Biochemist: The target is a PIN domain-containing protein, with this sequence: MSGALVLDSEGLAKAVQRDREVHEWLVAAREADLPVVTSAAVLVEVMHPRINDAALRWTLSRLRVEPVTQALAQSAAALLRAAGLHGHKYAIDAMLCATALQQPGRVTVLTPDVEDVGLLTAGHTRVVAAKV

The starting binder is a nanobody: EVQLVESGGGVVQPGGSLRLSCAASGFTFSDSFMSWVRQAPGKGPEWVSSIIWDGGLKLYADSVKGRFTISRDNSKNTLYLQMNSLRPEDTALYYCARDKNRPFSVNGDVSSQGTLVTVSS

Modelled complex:
């Protein structure tokens, strides 16, 4: 029954903005005692000058930010190759998907790009994307 | 031949309770997000609640939070909605739906025909 809720860049940004739907996912995860996880790579896209600093600090304190190690980066590269996705356009998505695949159990990824996450995690049926 | 068949609707007084059931067939129920949607007379559809494939995450509309509980029994291919503390504004046609990846939506890819719940004194 182990699992995790994984936030991509849009999922994390919406968490910081207190988006109603993302908030409900966070409440559900807390009630289910599931960790909420993102990749350190995602912070590059989320931490812009106009972000609400207090909301960001609050949000980050409630989740786990996983580092991008060499092994994780190599796994992400393998996911891109298997999916036939090009260049740097999908690099952060691939690192997030590799992070999701490191989590035990069934994993839900919050993303606007359900199709892209589906391609990157093809063959790993324990990972499902939910559109935000 | 994917089918969703709901039951459990009826007439109840304010403050009462009902339990809706939705029997699924023709697909792998345990791999699906499932939702309840309602449509009040003369209004558009309103998303009520969703539950992920293993029941580990449950989502609710603000209007029903604390009063309604969604659940599923994957061994019986059945989705449930326990409705407590019912109010006249809960009066609606309730139907279940299979979602592809999009909770909070009224547009599932398969839905049942609906069961009427009337809350009236």
């Amino acid at each position: 029954m182990s699992g995790a809720l994984v936030l991509d860049s849009e999922g994390l940004a919406k968490a910081v903005q207190r988006d109603r739907e993302v908030h409900e996912w966070l409440v559900a995860a807390r009630e289910a005692d599931l960790p909420v996880v993102t990749s350190a790579a995602v912070l590059v896209e989320v931490m812009h000058p106009r972000i609400n600093d207090a909301a960001l600090r609050w949000t980050l304190s409630r989740l786990r930010v996983e580092p991008v190690t060499q092994a994780l980066a190599q796994s992400a590269a393998a996911l891109l190759r298997a999916a036939g996705l090009h260049g740097h356009k999908y690099a952060i998505d691939a690192m997030l998907c590799a992070t999701a695949l490191q989590q035990p159990g069934r994993v839900t990824v919050l993303t606007p790009d359900v199709e892209d996450v589906g391609l990157l995690t093809a063959g790993h049926t324990r990972v499902v994307a939910a559109k935000v | 031949e994917v089918q969703l068949v709901e039951s459990g609707g009826g007439v109840v007084q304010p403050g009462g309770s009902l339990r809706l059931s939705c029997a699924a067939s023709g697909f792998t129920f345990s791999d699906s997000f499932m939702s309840w949607v309602r449509q009040a007379p003369g209004k558009g559809p309103e998303w009520v609640s969703s539950i992920i494939w293993d029941g580990g995450l449950k989502l609710y509309a603000d209007s029903v939070k604390g009063r309604f509980t969604i659940s599923r029994d994957n061994s019986k291919n059945t989705l449930y909605l326990q409705m407590n503390s019912l109010r006249p504004e809960d009066t609606a046609l309730y139907y279940c739906a299979r979602d592809k990846n999009r909770p909070f939506s009224v547009n599932g890819d398969v839905s049942s025909q609906g069961t009427l719940v009337t809350v009236s004194s």

Where do they meet?

Structural biologist: The structures and binding outcomes here are all predictions, with no measurements behind them. Numbering is sequential along each chain, rather than by an antibody scheme.

The target offers a helical face bearing Glu21, Glu24, Trp25, Ala28 and Ala29, with Leu34 in a nearby loop. Beside it lie strands bearing Arg106 and Val128 through Lys131. The binder's Ile52, Leu57, Leu59, Pro103 and Phe104 gather around the target's Trp25, while its Phe33, Trp53, Asn101 and Arg102 meet the strands. Each mutant is compared with the template, meaning the best design so far.

Biochemist: Take glutamine in place of the binder's Trp53, methionine in place of Leu59 and arginine in place of Phe104. Is that mutant a weaker or stronger partner?

Structural biologist: Weaker, the prediction says. Trp53 rests against the target's Arg106, Thr125, Arg126 and Val128, whereas the smaller glutamine keeps only Val128. Met59 loses the target's Glu24, and Arg104 leaves Trp25 and sits near the like-charged Arg20. The binder's Asn101 also loses a hydrogen bond to the target's Ala129 backbone. Any of these could contribute.

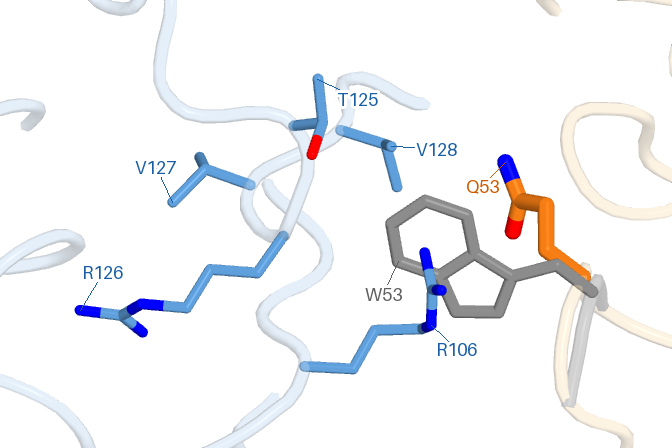
Glutamine in place of Trp53, with the old side chain gray, the new one orange and target residues, including Arg106 and Val128, blue. Throughout, dashed lines are the polar contacts of just the one model drawn; some don't hold up in repeat predictions, and the text doesn't count them.

Biochemist: Would lysine in place of Phe33 improve our hit?

Structural biologist: No, a large predicted setback. Phe33 covers the target's Val128 and Ala130, and the mutant cannot be placed reliably. A charged amine probably suits that nonpolar patch poorly.

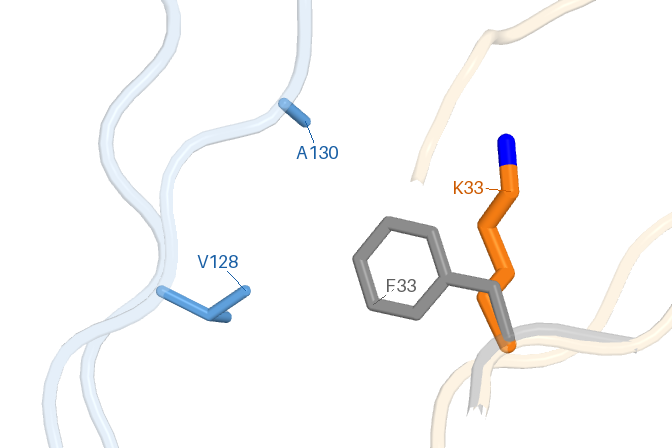
Lysine in place of Phe33, overlaid on the template's pose beside the target's Val128 and Ala130.

Biochemist: Is valine in place of Trp53, with tyrosine in place of Arg102 and asparagine in place of Phe104, an upgrade?

Structural biologist: No, a steep computed downgrade. The original residues touch the target's strands at Val128 and Lys131 and its helix around Trp25. No dependable arrangement emerges, perhaps because both halves of the interface lose an aromatic side chain.

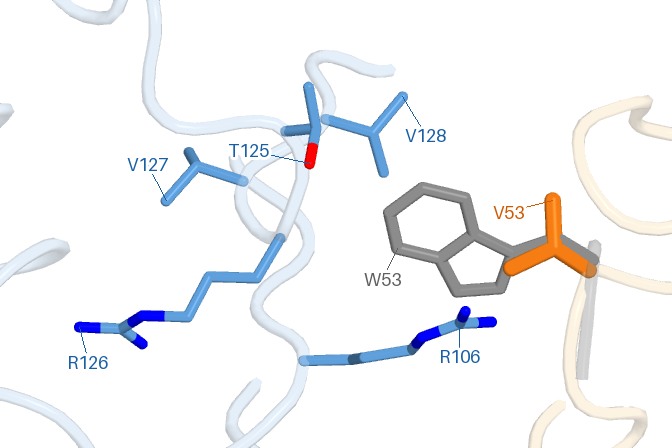
Valine in place of Trp53, overlaid on the template's pose near the target's Arg106 and Val128.

Biochemist: With valine in place of Phe33, tyrosine in place of Asn101 and tryptophan in place of Arg102, would binding be weaker or stronger?

Structural biologist: Much weaker, by prediction. In the template, Asn101 hydrogen-bonds to the target's backbone at Ala129 and Lys131. Bulky rings might crowd that strand while valine covers less than Phe33 does, but the new geometry is too uncertain to tell.

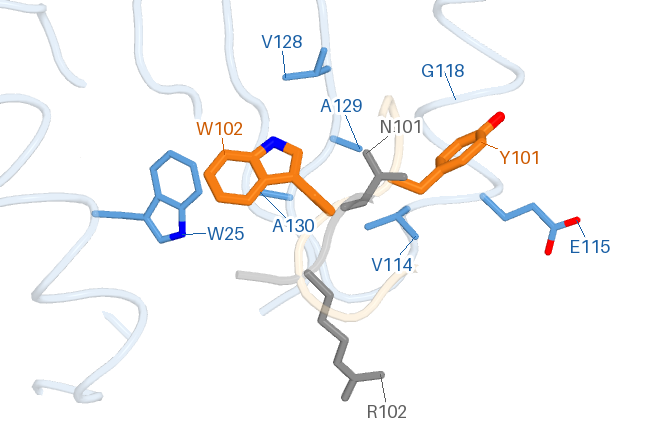
Tryptophan in place of Arg102 and tyrosine in place of Asn101, with target residues including Trp25, Val114 and Ala129.

Biochemist: Would valine in place of Trp53, valine in place of Asn101 and histidine in place of Pro103 help or hurt?

Structural biologist: They are predicted to hurt badly, leaving no trustworthy complex. The swaps remove Trp53's broad surface, Asn101's polar amide and the rigid proline lying against the target's Trp25. Their effects can't be separated.

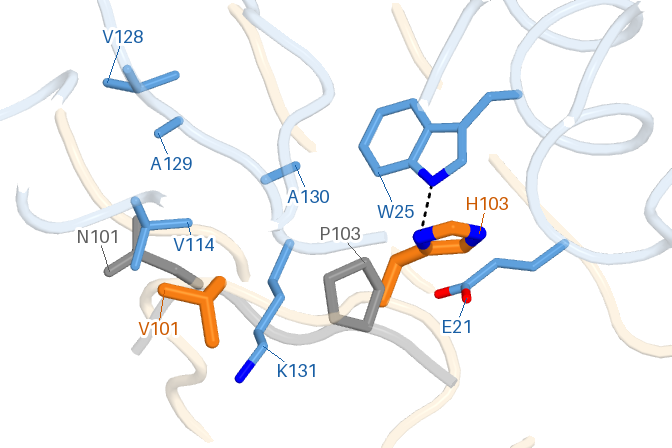
Valine in place of Asn101 and histidine in place of Pro103, with target residues including Trp25 and Ala129.

Biochemist: Does proline in place of Phe104 make a weaker or stronger partner?

Structural biologist: Far weaker, as modelled. Phe104 lies along the target's Glu21, Glu24 and Trp25. Proline has less reach and restricts the backbone, either of which might explain why the mutant finds no convincing fit.

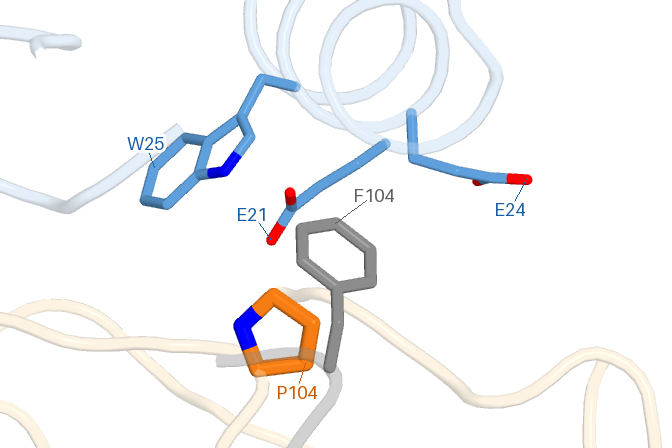
Proline in place of Phe104, with the target's Glu21, Glu24 and Trp25.

Biochemist: Would glutamate in place of Trp53, valine in place of Leu57 and tryptophan in place of Asn101 improve on the template?

Structural biologist: No, a major setback is expected. Leu57 nestles among the target's Trp25, Ala28, Ala29 and Leu34, and valine may fall short of them. The other swaps alter residues that hold the strands, and with the mutant's position unresolved, none can be singled out.

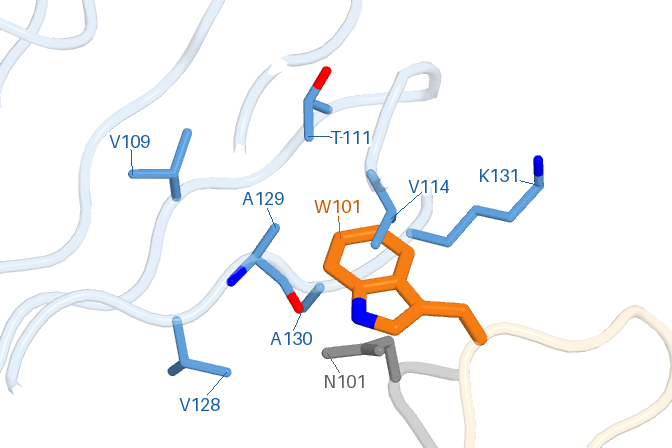
Tryptophan in place of Asn101, overlaid on the template's pose near the target's Val114, Ala129 and Lys131.

Biochemist: Is it an upgrade to put asparagine in place of Ile52, glutamine in place of Trp53 and isoleucine in place of Leu57?

Structural biologist: No, a large predicted downgrade, without a reliable placement. Ile52 and Leu57 both touch the target's Trp25. Making one polar and moving the other's branch point could spoil that fit, while Trp53's ring disappears too.

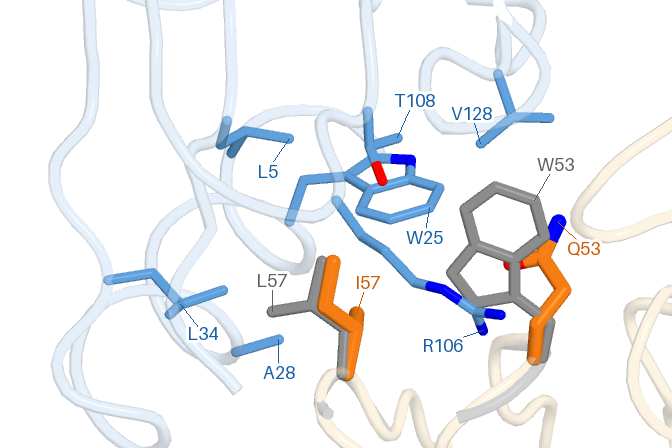
Isoleucine in place of Leu57 and glutamine in place of Trp53, overlaid on the template's pose near the target's Trp25, Leu34 and Arg106.

Biochemist: Would arginine in place of Phe104, by itself, weaken or strengthen binding?

Structural biologist: Weaken it greatly, the prediction suggests. The target's Glu21 and Glu24 might seem to invite a positive charge, yet no credible complex results. The earlier triple mutant containing this swap suffers less, which the contacts don't explain.

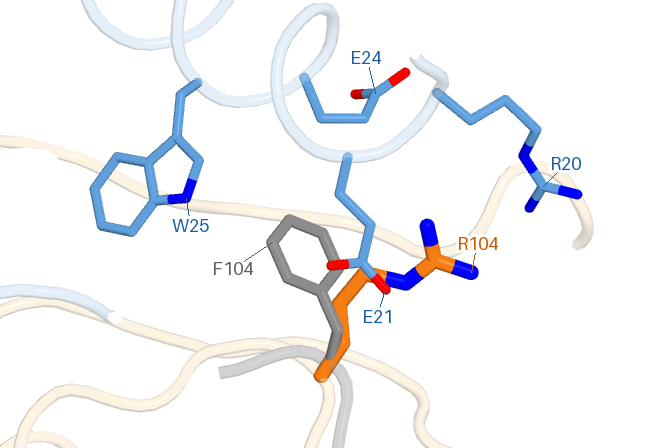
Arginine in place of Phe104, overlaid on the template's pose beside the target's Arg20, Glu21, Glu24 and Trp25.

Biochemist: Would leucine in place of Ile52, serine in place of Asn101 and leucine in place of Pro103 help or hurt?

Structural biologist: Hurt severely, as computed. The leucines reshape contacts with the target's Trp25, and serine has less reach than asparagine toward its Ala129. Shape may matter as much as greasiness, though the mutant's own contacts are unclear.

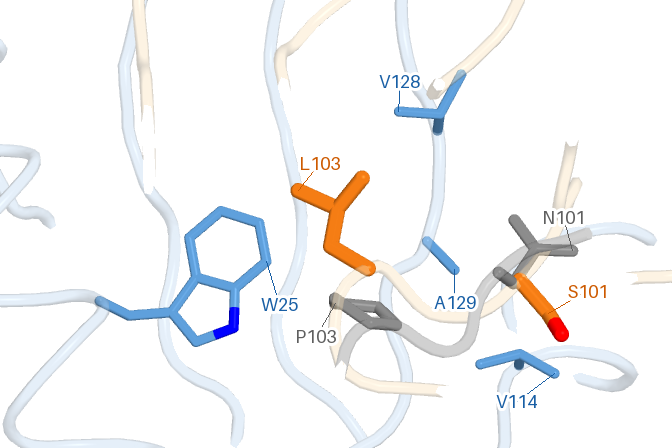
Serine in place of Asn101 and leucine in place of Pro103, with the target's Trp25, Val114, Val128 and Ala129.

Biochemist: Is the mutant with methionine in place of Phe104 a weaker or stronger partner?

Structural biologist: Stronger, it appears from the prediction, and it becomes the template. Methionine stays against the target's Glu21 and Glu24, although the Trp25 contact drops out here. A flexible, uncharged chain may fit the glutamates' carbon stems better, but the contacts alone don't explain the gain.

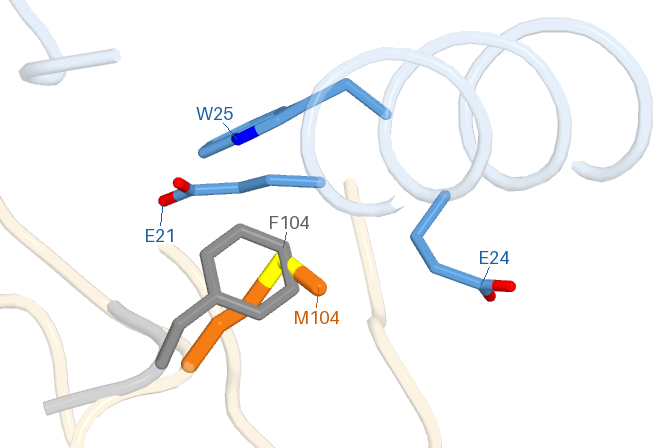
Methionine in place of Phe104, with the target's Glu21, Glu24 and Trp25.

Biochemist: Would histidine in place of Trp53, valine in place of Gly56 and glutamine in place of Arg102 improve our hit?

Structural biologist: Yes, a predicted improvement. His53 keeps the target's Val128 and hydrogen-bonds to Arg106, which tryptophan only leans on, though it gives up Arg126. Gly56 merely grazes the target's Ala32, whereas valine makes a nonpolar contact with Leu34. Gln102 stays against the target's Lys131 but forfeits the salt bridge that Arg102 makes to Glu21 in this template, and the binder's Asn101 loses touch with the target's Val114.

The new contacts plausibly outweigh the losses, though no single swap can take the credit. All three join Met104 in the new template.

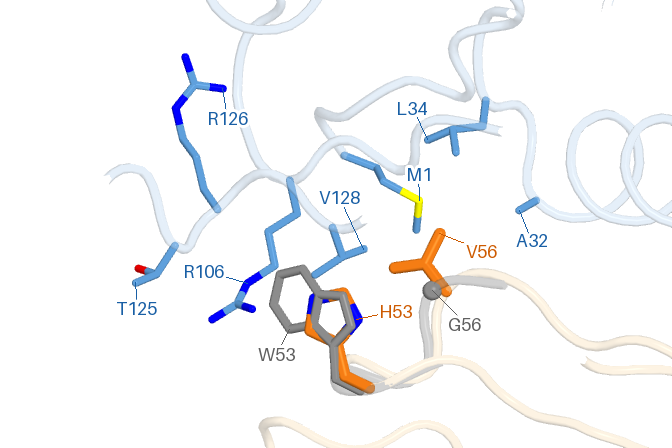
Histidine in place of Trp53 and valine in place of Gly56, with target residues including Ala32, Leu34, Arg106 and Val128.

Biochemist: Is leucine in place of Phe33, with glutamate in place of both Asp54 and Pro103, an upgrade?

Structural biologist: No, a sharp downgrade in the model. Leu33 leaves the target's Val128 and Ala130 for Trp25, while Glu103 leaves Trp25 for the target's Lys131. Elsewhere, the binder's Asn101, Gln102 and Met104 lose the target's Ala129, Lys131 and Glu24, respectively. Glu54 does gain a salt bridge to the target's Arg106, His53 a hydrogen bond to its Thr108, and Gln102 a contact with its Val128, but these apparently can't repay the disruption.

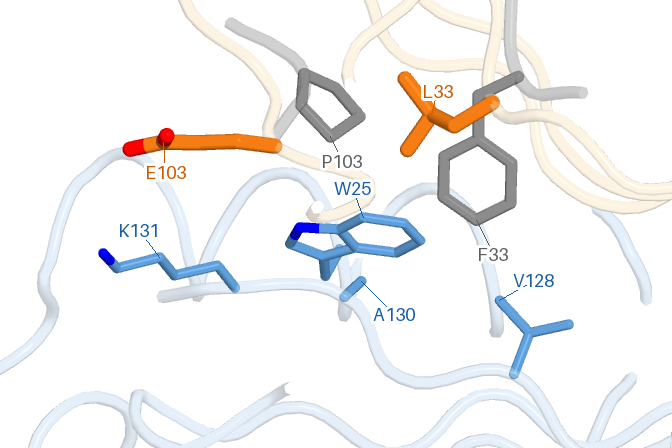
Leucine in place of Phe33 and glutamate in place of Pro103, with the target's Trp25, Val128, Ala130 and Lys131.

Biochemist: Would a mutant with tyrosine in place of Phe33, threonine in place of Val56 and phenylalanine in place of Leu57 bind more weakly or more strongly?

Structural biologist: Far more weakly is the expectation, and its placement is doubtful. Hydroxyls arrive at positions facing the target's nonpolar Val128, Ala130 and Leu34, and a ring may overfill Leu57's niche beside the helix. Either could be costly.

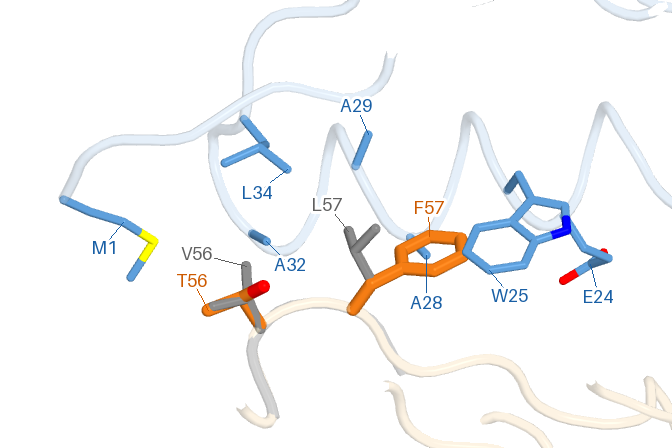
Phenylalanine in place of Leu57 and threonine in place of Val56, overlaid on the template's pose near the target's Trp25, Ala28 and Leu34.

Biochemist: Would phenylalanine in place of His53 help or hurt?

Structural biologist: Hurt, according to the prediction. Phenylalanine still touches the target's Arg106 and Val128, but its ring cannot make histidine's hydrogen bond. Since this swap comes alone, it suggests that the bond to Arg106 is worth having.

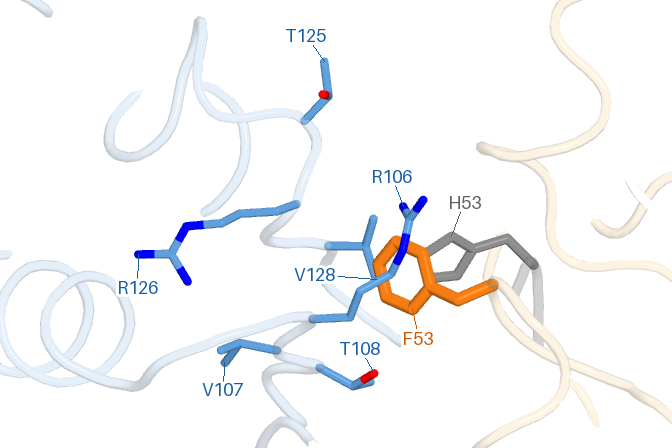
Phenylalanine in place of His53, with target residues including Arg106, Thr108 and Val128.

Biochemist: Would that same swap improve the template if combined with valine in place of Leu59 and leucine in place of Gln102?

Structural biologist: No, a large computed setback, with no clear binding geometry. Leu59 spans the target's Glu24, Trp25 and Ala28, and Gln102 lies against its Lys131. Shortening one and making the other nonpolar may compound the loss of histidine.

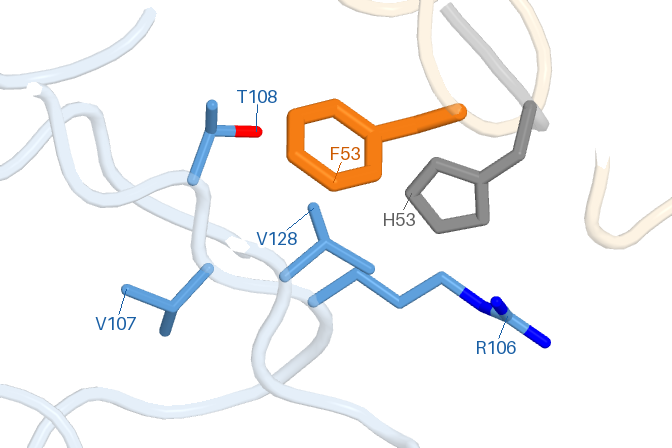
Phenylalanine in place of His53, overlaid on the template's pose near the target's Arg106 and Val128.

Biochemist: Is asparagine in place of Val56 an upgrade?

Structural biologist: No, a severe predicted downgrade. Valine rests on the target's Leu34, and the mutant has no assured fit. A polar amide is presumably a poor substitute against that hydrocarbon side chain.

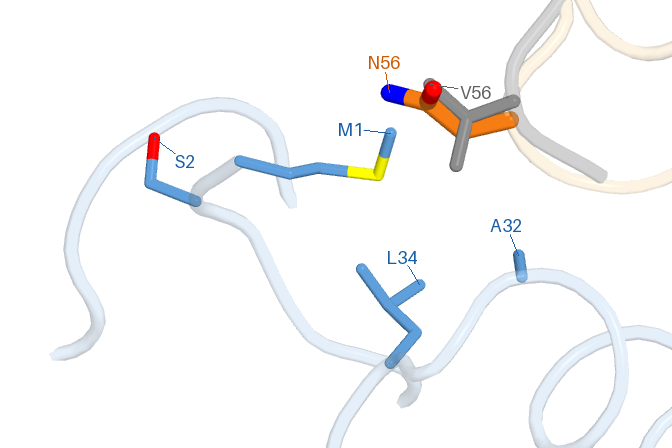
Asparagine in place of Val56, overlaid on the template's pose near the target's Ala32 and Leu34.

Biochemist: Would lysine in place of Met104 make binding weaker or stronger?

Structural biologist: Much weaker, as modelled. In this template, methionine touches the target's Glu21, Glu24 and also Trp25. Lysine only brushes Glu21, forming no salt bridge, and the binder's Leu59 loses the target's Ala28. As with arginine, a positive charge seems unable to replace nonpolar packing here.

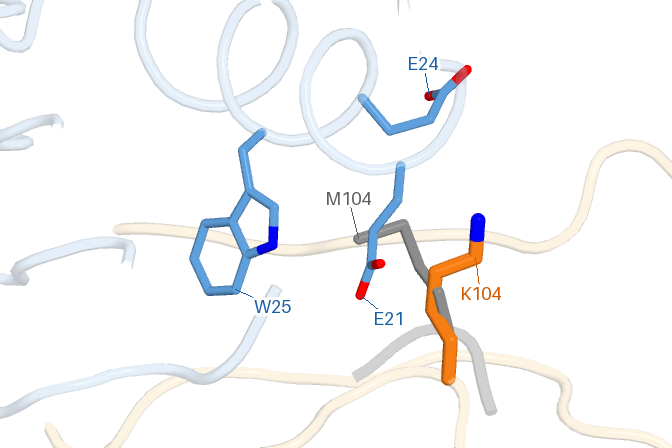
Lysine in place of Met104, with the target's Glu21, Glu24 and Trp25.

Biochemist: Which design comes out best overall?

Structural biologist: The one carrying His53, Val56, Gln102 and Met104. It is predicted to be far better than the start, with a confidently modelled interface. Its sequence is: EVQLVESGGGVVQPGGSLRLSCAASGFTFSDSFMSWVRQAPGKGPEWVSSIIHDGVLKLYADSVKGRFTISRDNSKNTLYLQMNSLRPEDTALYYCARDKNQPMSVNGDVSSQGTLVTVSS

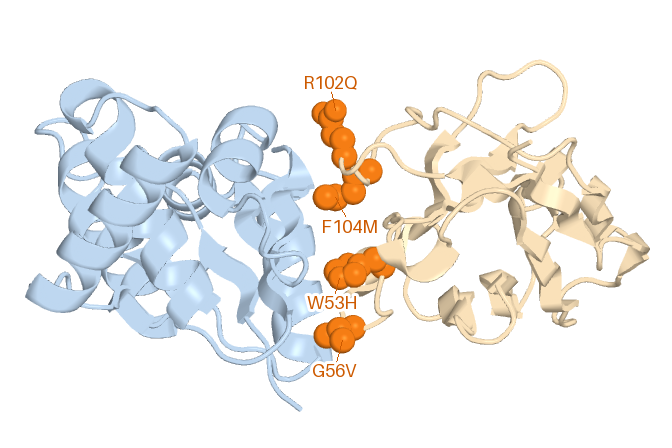
The whole final complex, with the target pale blue, the binder pale orange and side chains that differ from the start as orange spheres.

Biochemist: So what does this target want from a binder?

Structural biologist: On the helical side, the predictions favor closely fitted nonpolar side chains: Ile52, Leu57, Leu59 and Pro103 around the target's Trp25, Val56 against its Leu34, and a flexible, uncharged Met104 along its Glu21 and Glu24. The binder's Lys65 supplies a salt bridge to that Glu24, although the binder's like-charged Asp62 also sits nearby.

On the strands, they favor Phe33 over the target's Val128 and Ala130, a hydrogen-bonding histidine at binder position 53 facing its Arg106, and Asn101 bonded to its backbone, with Gln102 alongside. Several of these positions change only in combination, so their individual preferences remain tentative.

They disfavor lysine at binder position 33, asparagine at 56, positive charge or proline at 104, and trading established packing for a new salt bridge.